# Changing a nanobody against a bacterial MoaD/ThiS family protein

Target, a MoaD/ThiS family protein from bacteria: MQEEQNITVFVKLYAILAKYAGVPIMHQPLRLEIPAGTRLLQLFERLGIPDDEVKTAFVNSTMQPPEYVLREGDHVGIFPPVGGGATEHSVCGII

Starting nanobody, numbered sequentially along the chain: QVQLAETGGGLVQPGGARTLSCAASESVTSLRFMGWYRQAPGKPRELVAEISRNGKTIYGDSLKGRFTISRDNAANTVNLQMNNLAPEDTALYYCNAGKLGGGYLTNYWGQGTQVTVSS

Backbone model:
Amino acid sequence: MQEEQNITVFVKLYAILAKYAGVPIMHQPLRLEIPAGTRLLQLFERLGIPDDEVKTAFVNSTMQPPEYVLREGDHVGIFPPVGGGATEHSVCGII
Amino acid sequence: QVQLAETGGGLVQPGGARTLSCAASESVTSLRFMGWYRQAPGKPRELVAEISRNGKTIYGDSLKGRFTISRDNAANTVNLQMNNLAPEDTALYYCNAGKLGGGYLTNYWGQGTQVTVSS
Repeated sequence: MQEEQNITVFVKLYAILAKYAGVPIMHQPLRLEIPAGTRLLQLFERLGIPDDEVKTAFVNSTMQPPEYVLREGDHVGIFPPVGGGATEHSVCGII
Repeated sequence: QVQLAETGGGLVQPGGARTLSCAASESVTSLRFMGWYRQAPGKPRELVAEISRNGKTIYGDSLKGRFTISRDNAANTVNLQMNNLAPEDTALYYCNAGKLGGGYLTNYWGQGTQVTVSS
């Protein structure tokens, strides 16, 4: 039996990025089925989010680079650049 | 339900070239993305190339420079041009597409077309 060719991830788009979800914010996180081995940067493209509109992505509360390979059940938070500078939301939930 | 049909597979000598084509049952411009994956025996399925609705492309790490993905809106296909093929490119090549709606991204897969590189 072949392993599942798709994995499921849950994606929350913050602030101005919510427009790329295609649904009201109450319907987030988005439940996405993606091929196994999908990288985080592919996820941005599949959601239609331009690279320059993503500042930070968290996977299971850990900041991850665009090259991160997503895993079954990952919870992804995608954040845009904040206005006027590099303002950090430095607190990341332990969970 | 999106249906995908691959064509263009077959036997190729090392150094050769081949173009794979994937026809979609919906307009290729209505899909969020289309792309190609491949799977060699005993290996996991891996990304070959992907093209988004707005034309941006992403390639698998080991394939840069030899393979080119393109979209032909008139033919309603997504094509993979493969050049300088080597035995390690032998695999079953699958077309992949996705559609975002209602908070879900749904993946569709073709049946695959075999490319075999041997002398």

All structures and binding outcomes here are computed predictions, with no experiments behind them.

## Step 1: G103Y

With G103Y in place, the binder far outperforms the starting design in predicted binding. The starting nanobody has no reliable placement on the target. Now Tyr103, in CDR3, lies against the target's Val23, Pro24, Ile25 and Gln28 and hydrogen-bonds to the Pro24 backbone, while its own backbone pairs with that of target Arg31. The ring plausibly anchors CDR3 on this partly hydrophobic loop, which glycine cannot do. This design becomes the current lead.

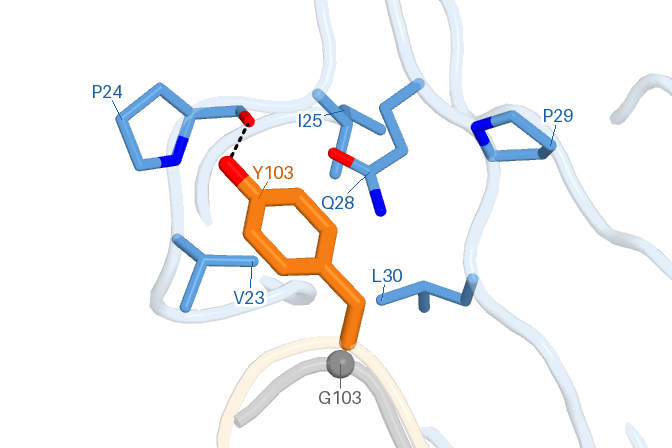
G103Y beside target Val23, Pro24, Ile25 and Gln28, with the old residue in gray, the new side chain in orange and target residues in blue. Here and below, any dashes link polar atoms that lie close in one sampled model; the text follows the consensus of the predictions, so the two can differ.

## Step 2: S52N

S52N leaves predicted affinity about as it is. Ser52 in CDR2 only grazes the target's helical Glu45, whereas asparagine hydrogen-bonds to both its side chain and its backbone. These bonds may merely replace bonds to water. The current lead keeps serine.

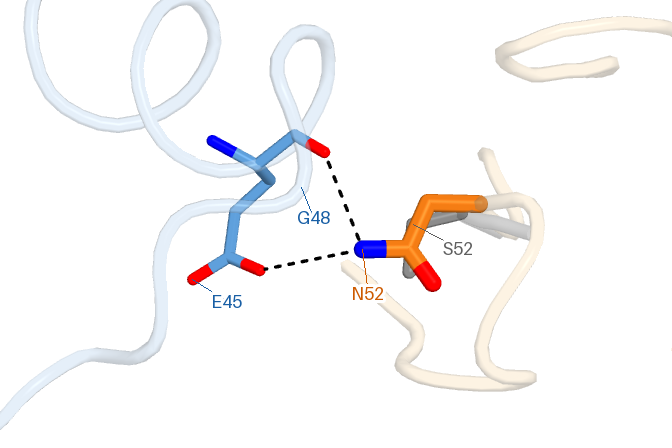
S52N with target Glu45 and Gly48.

## Step 3: R32H

After R32H, the binder likely binds as before. Arg32 in CDR1 hydrogen-bonds to the backbones of target Tyr20 and Leu47; the shorter histidine only brushes target Arg46. The lost bonds seem to contribute little, and the change is not kept.

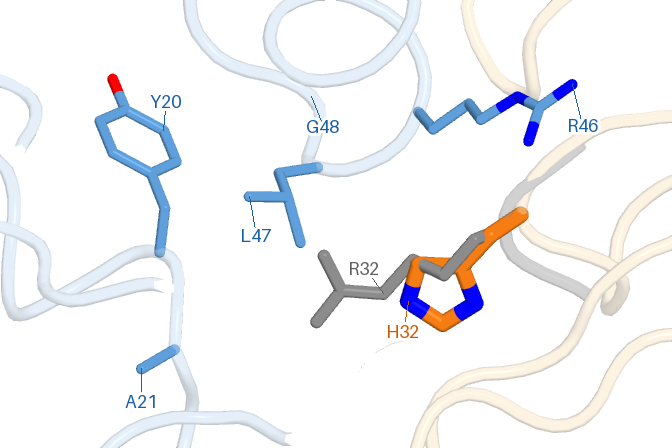
R32H near target Tyr20, Arg46 and Leu47.

## Step 4: T106R

What T106R does to predicted binding is strengthen it. Threonine and arginine alike make only slight contact with target Glu33 from this CDR3 position. Elsewhere, binder Leu100 settles against target Ala21, and binder Tyr103 loses its bond to the target's Pro24 backbone. A positive charge near Glu33 could help, but no salt bridge appears and the contacts do not clearly explain the gain. Arg106 joins the current lead.

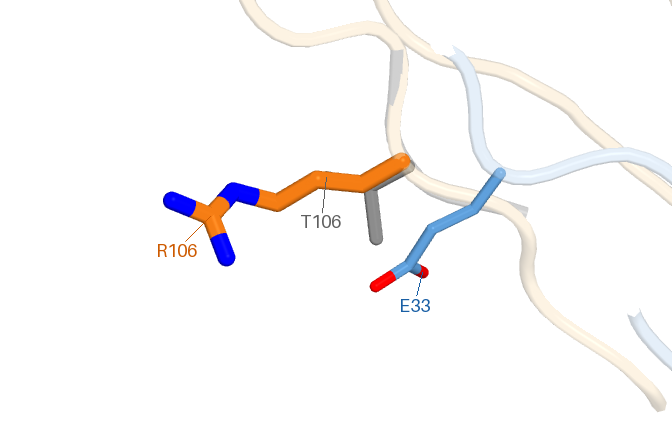
T106R beside target Glu33.

## Step 5: L105D

With L105D, the binder is predicted to hold the target far less tightly. Leu105 in CDR3 pairs its backbone with target Arg31 and Glu33, as neighboring strands do, and rests its side chain on target Leu32. Aspartate keeps only faint contact with these residues, probably because a charged group suits neither the hydrophobic Leu32 nor the acidic Glu33.

Binder Tyr37 gains a hydrogen bond to target Gln42, and binder Asn96 gains one to target Arg46. These do not compensate, and other contacts slip, including binder Arg45 with target Gln5. Leucine stays.

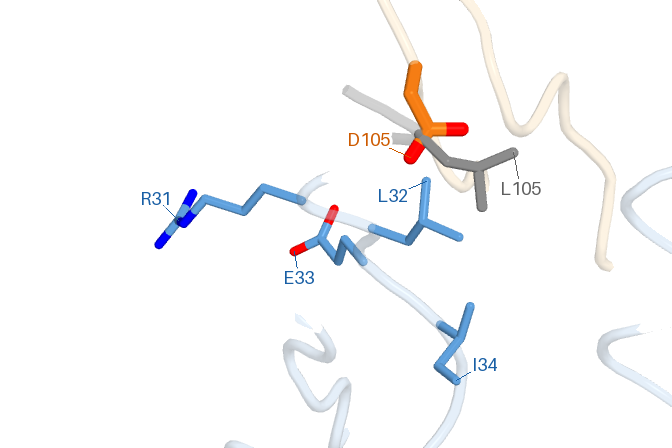
L105D against target Arg31, Leu32, Glu33 and Ile34.

## Step 6: N107R

With N107R in place, the binder falls far below the current lead in predicted binding. Asn107 in CDR3 hydrogen-bonds to target Asn6, fits against Asn6, Glu33 and Pro35, and bonds to Glu33 through its backbone. With arginine, no dependable binding arrangement emerges. The site probably needs a compact polar group and lacks room for a long charged one. The change is dropped.

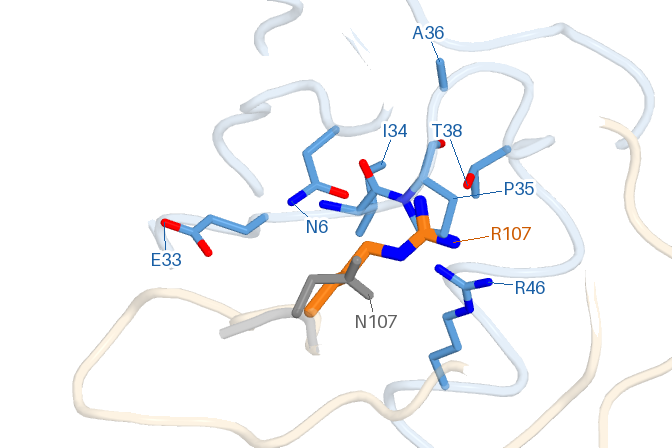
N107R laid onto the earlier design's pose, near target Asn6, Glu33, Ile34 and Pro35.

## Step 7: I58Y, L105Q and R106N

Together, I58Y, L105Q and R106N sharply weaken predicted affinity. In the current lead, Ile58 in CDR2 rests on the target helix at Leu41, Gln42 and Glu45, Leu105 pairs with the target strand, and Arg106 skims target Glu33. The variant has no reliable placement. A polar residue at 105 recalls step 5, but the bulkier tyrosine or the lost positive charge could also be responsible. None is kept.

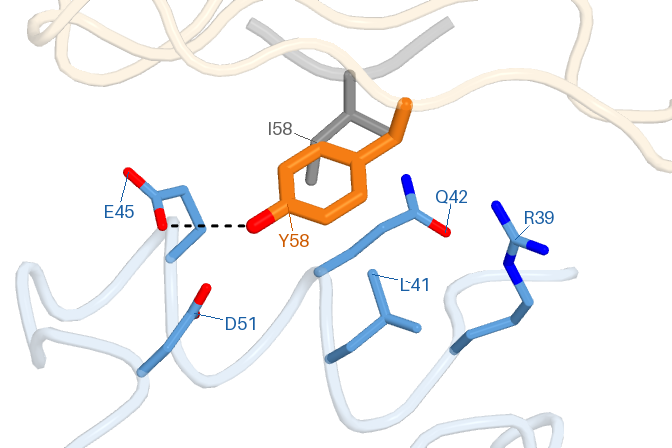
I58Y near target Leu41, Gln42 and Glu45.

## Step 8: R32Y

After R32Y, the binder likely binds about as well as before. Tyrosine gives up arginine's bonds to the target backbone and sits loosely by target Tyr20, Arg46 and Leu47. Binder Asn107 also loses its bond to target Asn6, suggesting that this bond alone does not explain step 6. Position 32 again looks tolerant, and the current lead is unchanged.

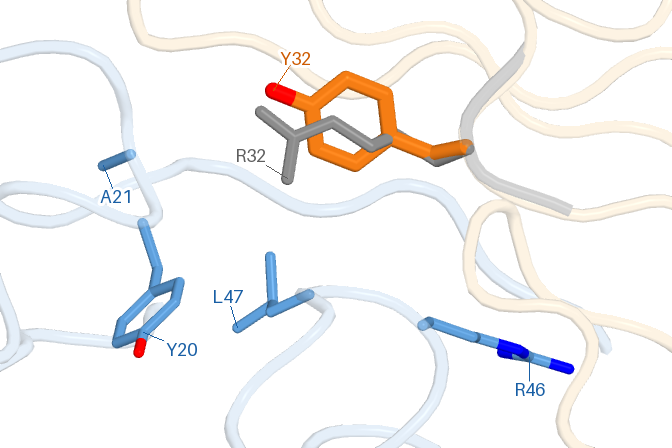
R32Y near target Tyr20, Ala21, Arg46 and Leu47.

## Step 9: Y103L

What Y103L does to modelled binding is weaken it. In the current lead, Tyr103 spreads across target Val23, Met26, Gln28 and Leu30. Leucine keeps Gln28, Leu30 and the backbone pairing with Arg31, and picks up Ile25, but leaves Val23 and Met26. Hydrophobicity alone seems insufficient; the flat ring probably fits this loop better. Tyrosine stays.

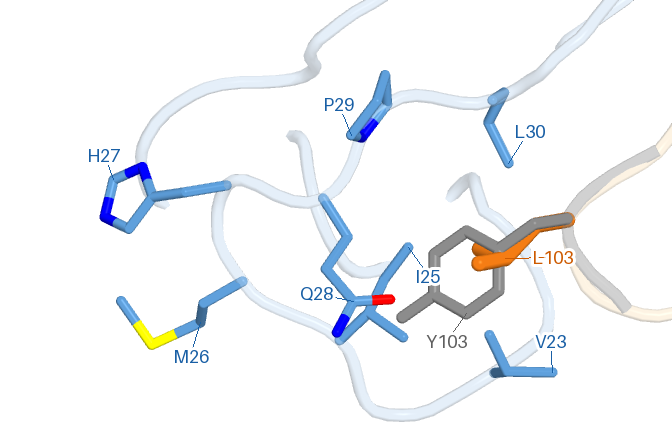
Y103L among target Val23, Ile25, Met26, Gln28 and Leu30.

## Step 10: R32W, F33Q and N96L

With R32W, F33Q and N96L, the binder is expected to grip the target less tightly. In CDR1, Trp32 bonds to the backbone of target Arg46 in place of Tyr20 and Leu47, and Gln33 leans on Arg46 as phenylalanine does. In CDR3, Leu96 is as marginal as asparagine against target Pro35 and Arg46.

Farther away, binder Glu50 loses its bond to target Gln42, and the binder's Ile58 and Leu100 lift off target Leu41 and Ala21. The fit along the helices may be disturbed, though no single change can be blamed. The set is discarded.

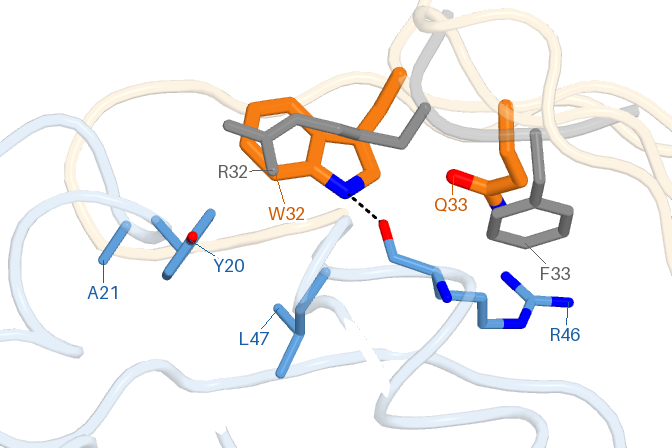
R32W and F33Q near target Tyr20, Arg46 and Leu47.

## Step 11: E50W

With E50W in place, the binder underperforms the current lead by a wide predicted margin. Glu50 in CDR2 forms a salt bridge with target Arg46 and a hydrogen bond with Gln42. Tryptophan lies against target Glu45 and Arg46 but makes neither bond. Binder Lys56 also loses its packing on target Glu45, and binder Ile58 on Leu41 and Gln42. The large ring probably pushes CDR2 off the helix, and new CDR3 contacts do not make up for it. Glutamate stays.

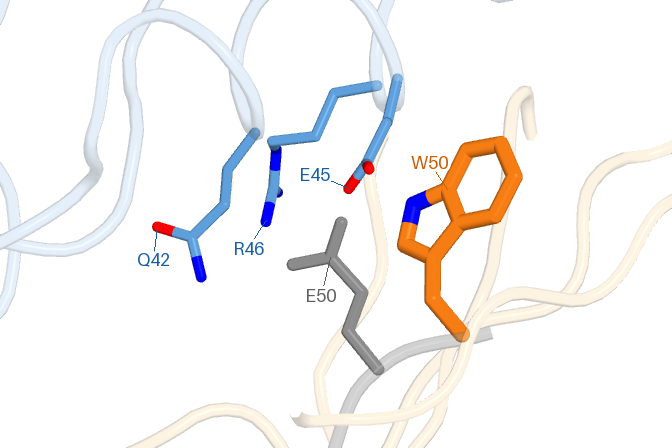
E50W facing target Gln42, Glu45 and Arg46.

## Step 12: R32G, S52F and Y104W

The combination of R32G, S52F and Y104W lowers predicted affinity. Gly32 has no lasting contact with the target, Phe52 presses on target Glu45 and Arg46, and Trp104 in CDR3 lies on target Arg31 as tyrosine does. Binder Ile58 loses target Leu41 and Glu45, and binder Leu100 loses Ala21. Crowding in CDR2 is one possible cause, but the changes are not tested separately. None carries forward.

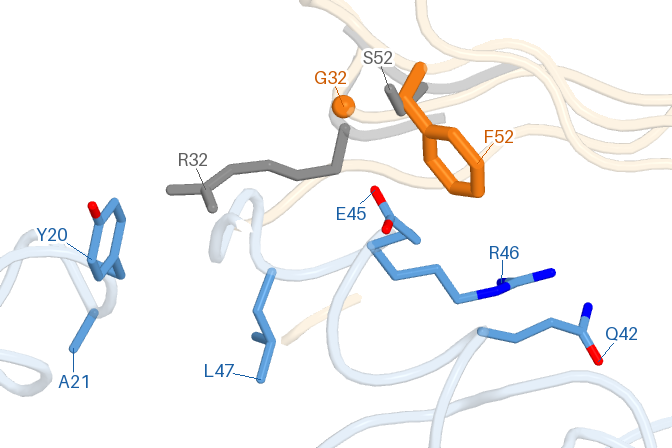
R32G and S52F near target Tyr20, Glu45, Arg46 and Leu47.

## Step 13: Y104M

After Y104M, predicted binding is essentially the same. Methionine rests on target Arg31 just as tyrosine does, so this contact does not seem to need an aromatic ring. The current lead retains Tyr104.

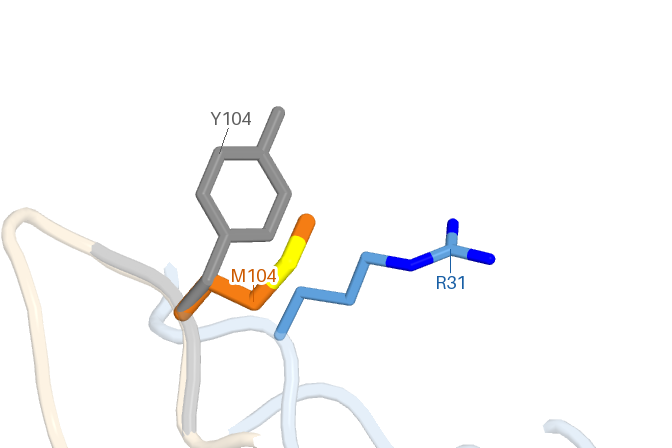
Y104M beside target Arg31.

## Step 14: Y103W

What Y103W does to predicted binding is reduce it. Tryptophan keeps target Val23, Gln28 and the Arg31 backbone pairing, but trades Met26 and Leu30 for Pro24 and Ile25. Binder Leu100 also leaves target Ala21. The larger ring apparently sits differently on the loop, so aromatic character alone is not enough. The change is not adopted.

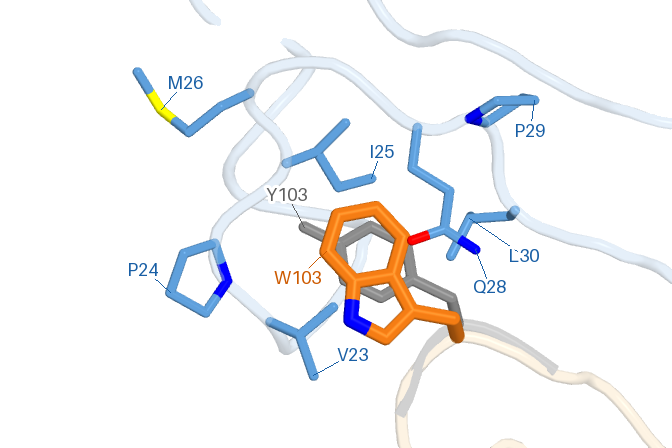
Y103W among target Val23, Pro24, Ile25, Met26, Gln28 and Leu30.

## Step 15: Y103R

With Y103R, the binder appears in the model to bind less tightly. Arginine hydrogen-bonds to target Gln28 and the Pro24 backbone, touches Ile25, Gln28 and Leu30, and preserves the Arg31 pairing. It loses Val23 and Met26, however, and binder Leu100 loses target Ala21. Leucine, tryptophan and arginine all miss Met26, which suggests that tyrosine's particular shape matters. Tyr103 remains.

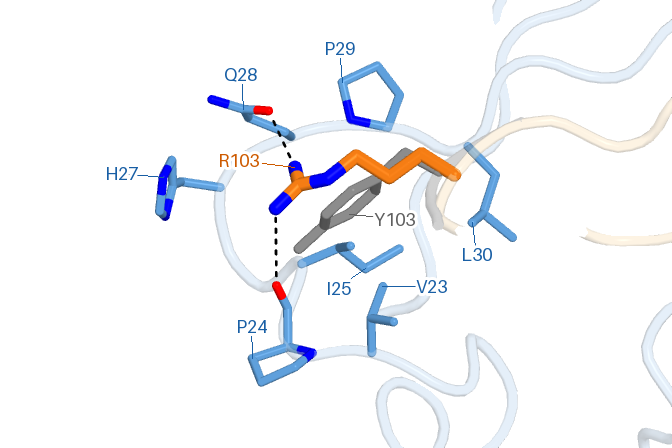
Y103R among target Pro24, Ile25, Gln28 and Leu30.

## Step 16: F33A, G101T and L105M

With F33A, G101T and L105M in place, the binder outperforms the current lead in predicted binding. Ala33 still touches target Arg46, and CDR3 position 101 makes no lasting contact as either glycine or threonine. Met105 preserves the strand pairing and the contact with target Leu32 while also reaching Arg46.

The binder's Asn96 and Asn107 now hydrogen-bond to target Arg46, and binder Tyr37 switches its bond from Arg46 to Gln42. A smaller residue at 33 and a longer one at 105 may let the binder close around Arg46, but the credit belongs to the set. All three changes enter the current lead.

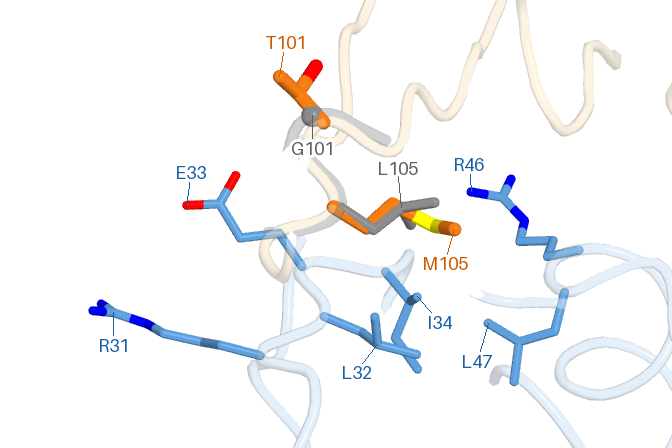
L105M and G101T near target Arg31, Leu32, Glu33 and Arg46.

## Step 17: E50Q

E50Q leaves predicted affinity roughly where it is. Glutamine replaces the salt bridge to target Arg46 with a hydrogen bond and bonds to the Gln42 backbone. Binder Leu47 gains contact with target Gln42, while binder Met105 loses Arg46. Taken with step 11, this suggests that size and hydrogen bonding matter more than charge at position 50. The current lead keeps glutamate.

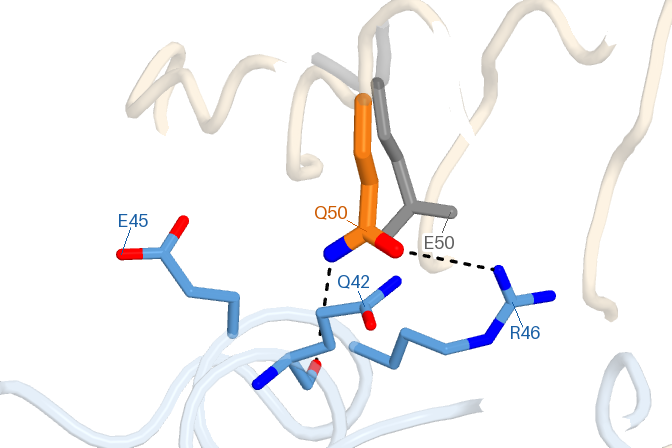
E50Q facing target Gln42, Glu45 and Arg46.

## Step 18: A33Y

After A33Y, the binder likely binds much as before. Tyrosine touches target Arg46, as alanine does, and adds a hydrogen bond to it. Binder Tyr37 swings its bond from target Gln42 back to Arg46, while the binder's Asn96 and Met105 lose their Arg46 interactions. The exchanges seem to cancel, which casts doubt on a small residue at 33 as the reason for the gain in step 16. Alanine stays.

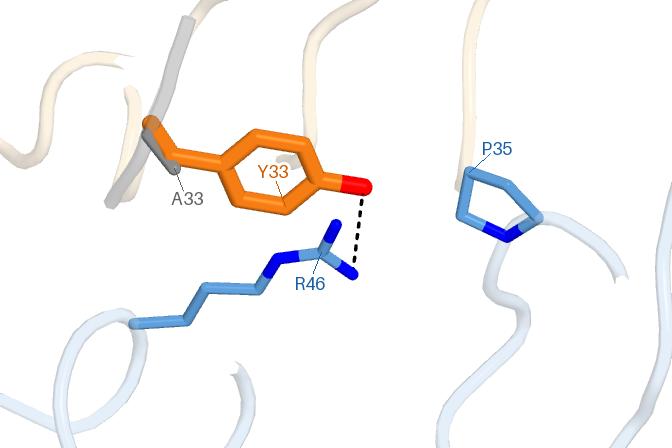
A33Y near target Pro35 and Arg46.

## Step 19: Y104I

What Y104I does to predicted binding is leave it about the same. Isoleucine only grazes target Arg31, where tyrosine lies against it, and binder Glu50 loses its packing on target Gln42. The side chain at 104 seems to add little. The change is not kept.

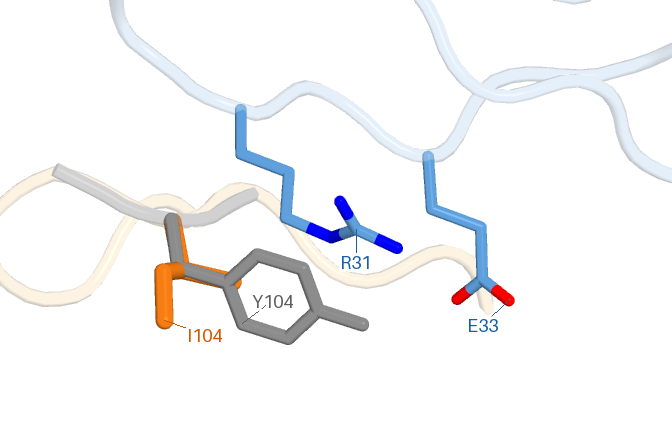
Y104I near target Arg31 and Glu33.

## The resulting design

The best design overall comes from step 16 and carries F33A, G101T, G103Y, L105M and T106R. It has a confidently modelled interface and is predicted to bind far better than the starting nanobody.

Final sequence: QVQLAETGGGLVQPGGARTLSCAASESVTSLRAMGWYRQAPGKPRELVAEISRNGKTIYGDSLKGRFTISRDNAANTVNLQMNNLAPEDTALYYCNAGKLTGYYMRNYWGQGTQVTVSS

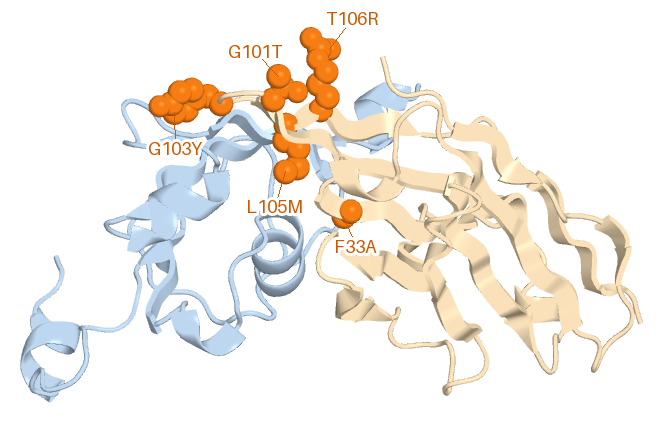
The whole final complex, with the target in pale blue, the binder in pale orange and the side chains that differ from the start as orange spheres.

## What this target wants from a binder

The predictions favor a CDR3 that pairs its backbone with the target strand at Arg31 and Glu33. Binder position 103 does best as tyrosine, covering target Val23, Met26, Gln28 and Leu30. Position 105 suits a hydrophobic leucine or methionine over target Leu32, and 107 suits a compact asparagine beside target Asn6 and Pro35. Arginine is favored over threonine at 106, for uncertain reasons.

Against the target helix bearing Gln42, Glu45 and Arg46, the predictions favor glutamate or glutamine at binder position 50. The binder's Tyr37, Ile58 and Asn96 also meet this helix. Binder Lys56 and Asp61 form salt bridges with target Asp51 and Arg39, and binder Arg45 and Trp109 rest on target Gln5, though none of these supporting residues is tested alone.

Binder positions 32, 33, 52 and 104 tolerate the single changes tried, and extra hydrogen bonds at 33 or 52 bring no clear predicted gain. The predictions argue against glycine, leucine, tryptophan or arginine at 103, aspartate at 105, arginine at 107 and tryptophan at 50.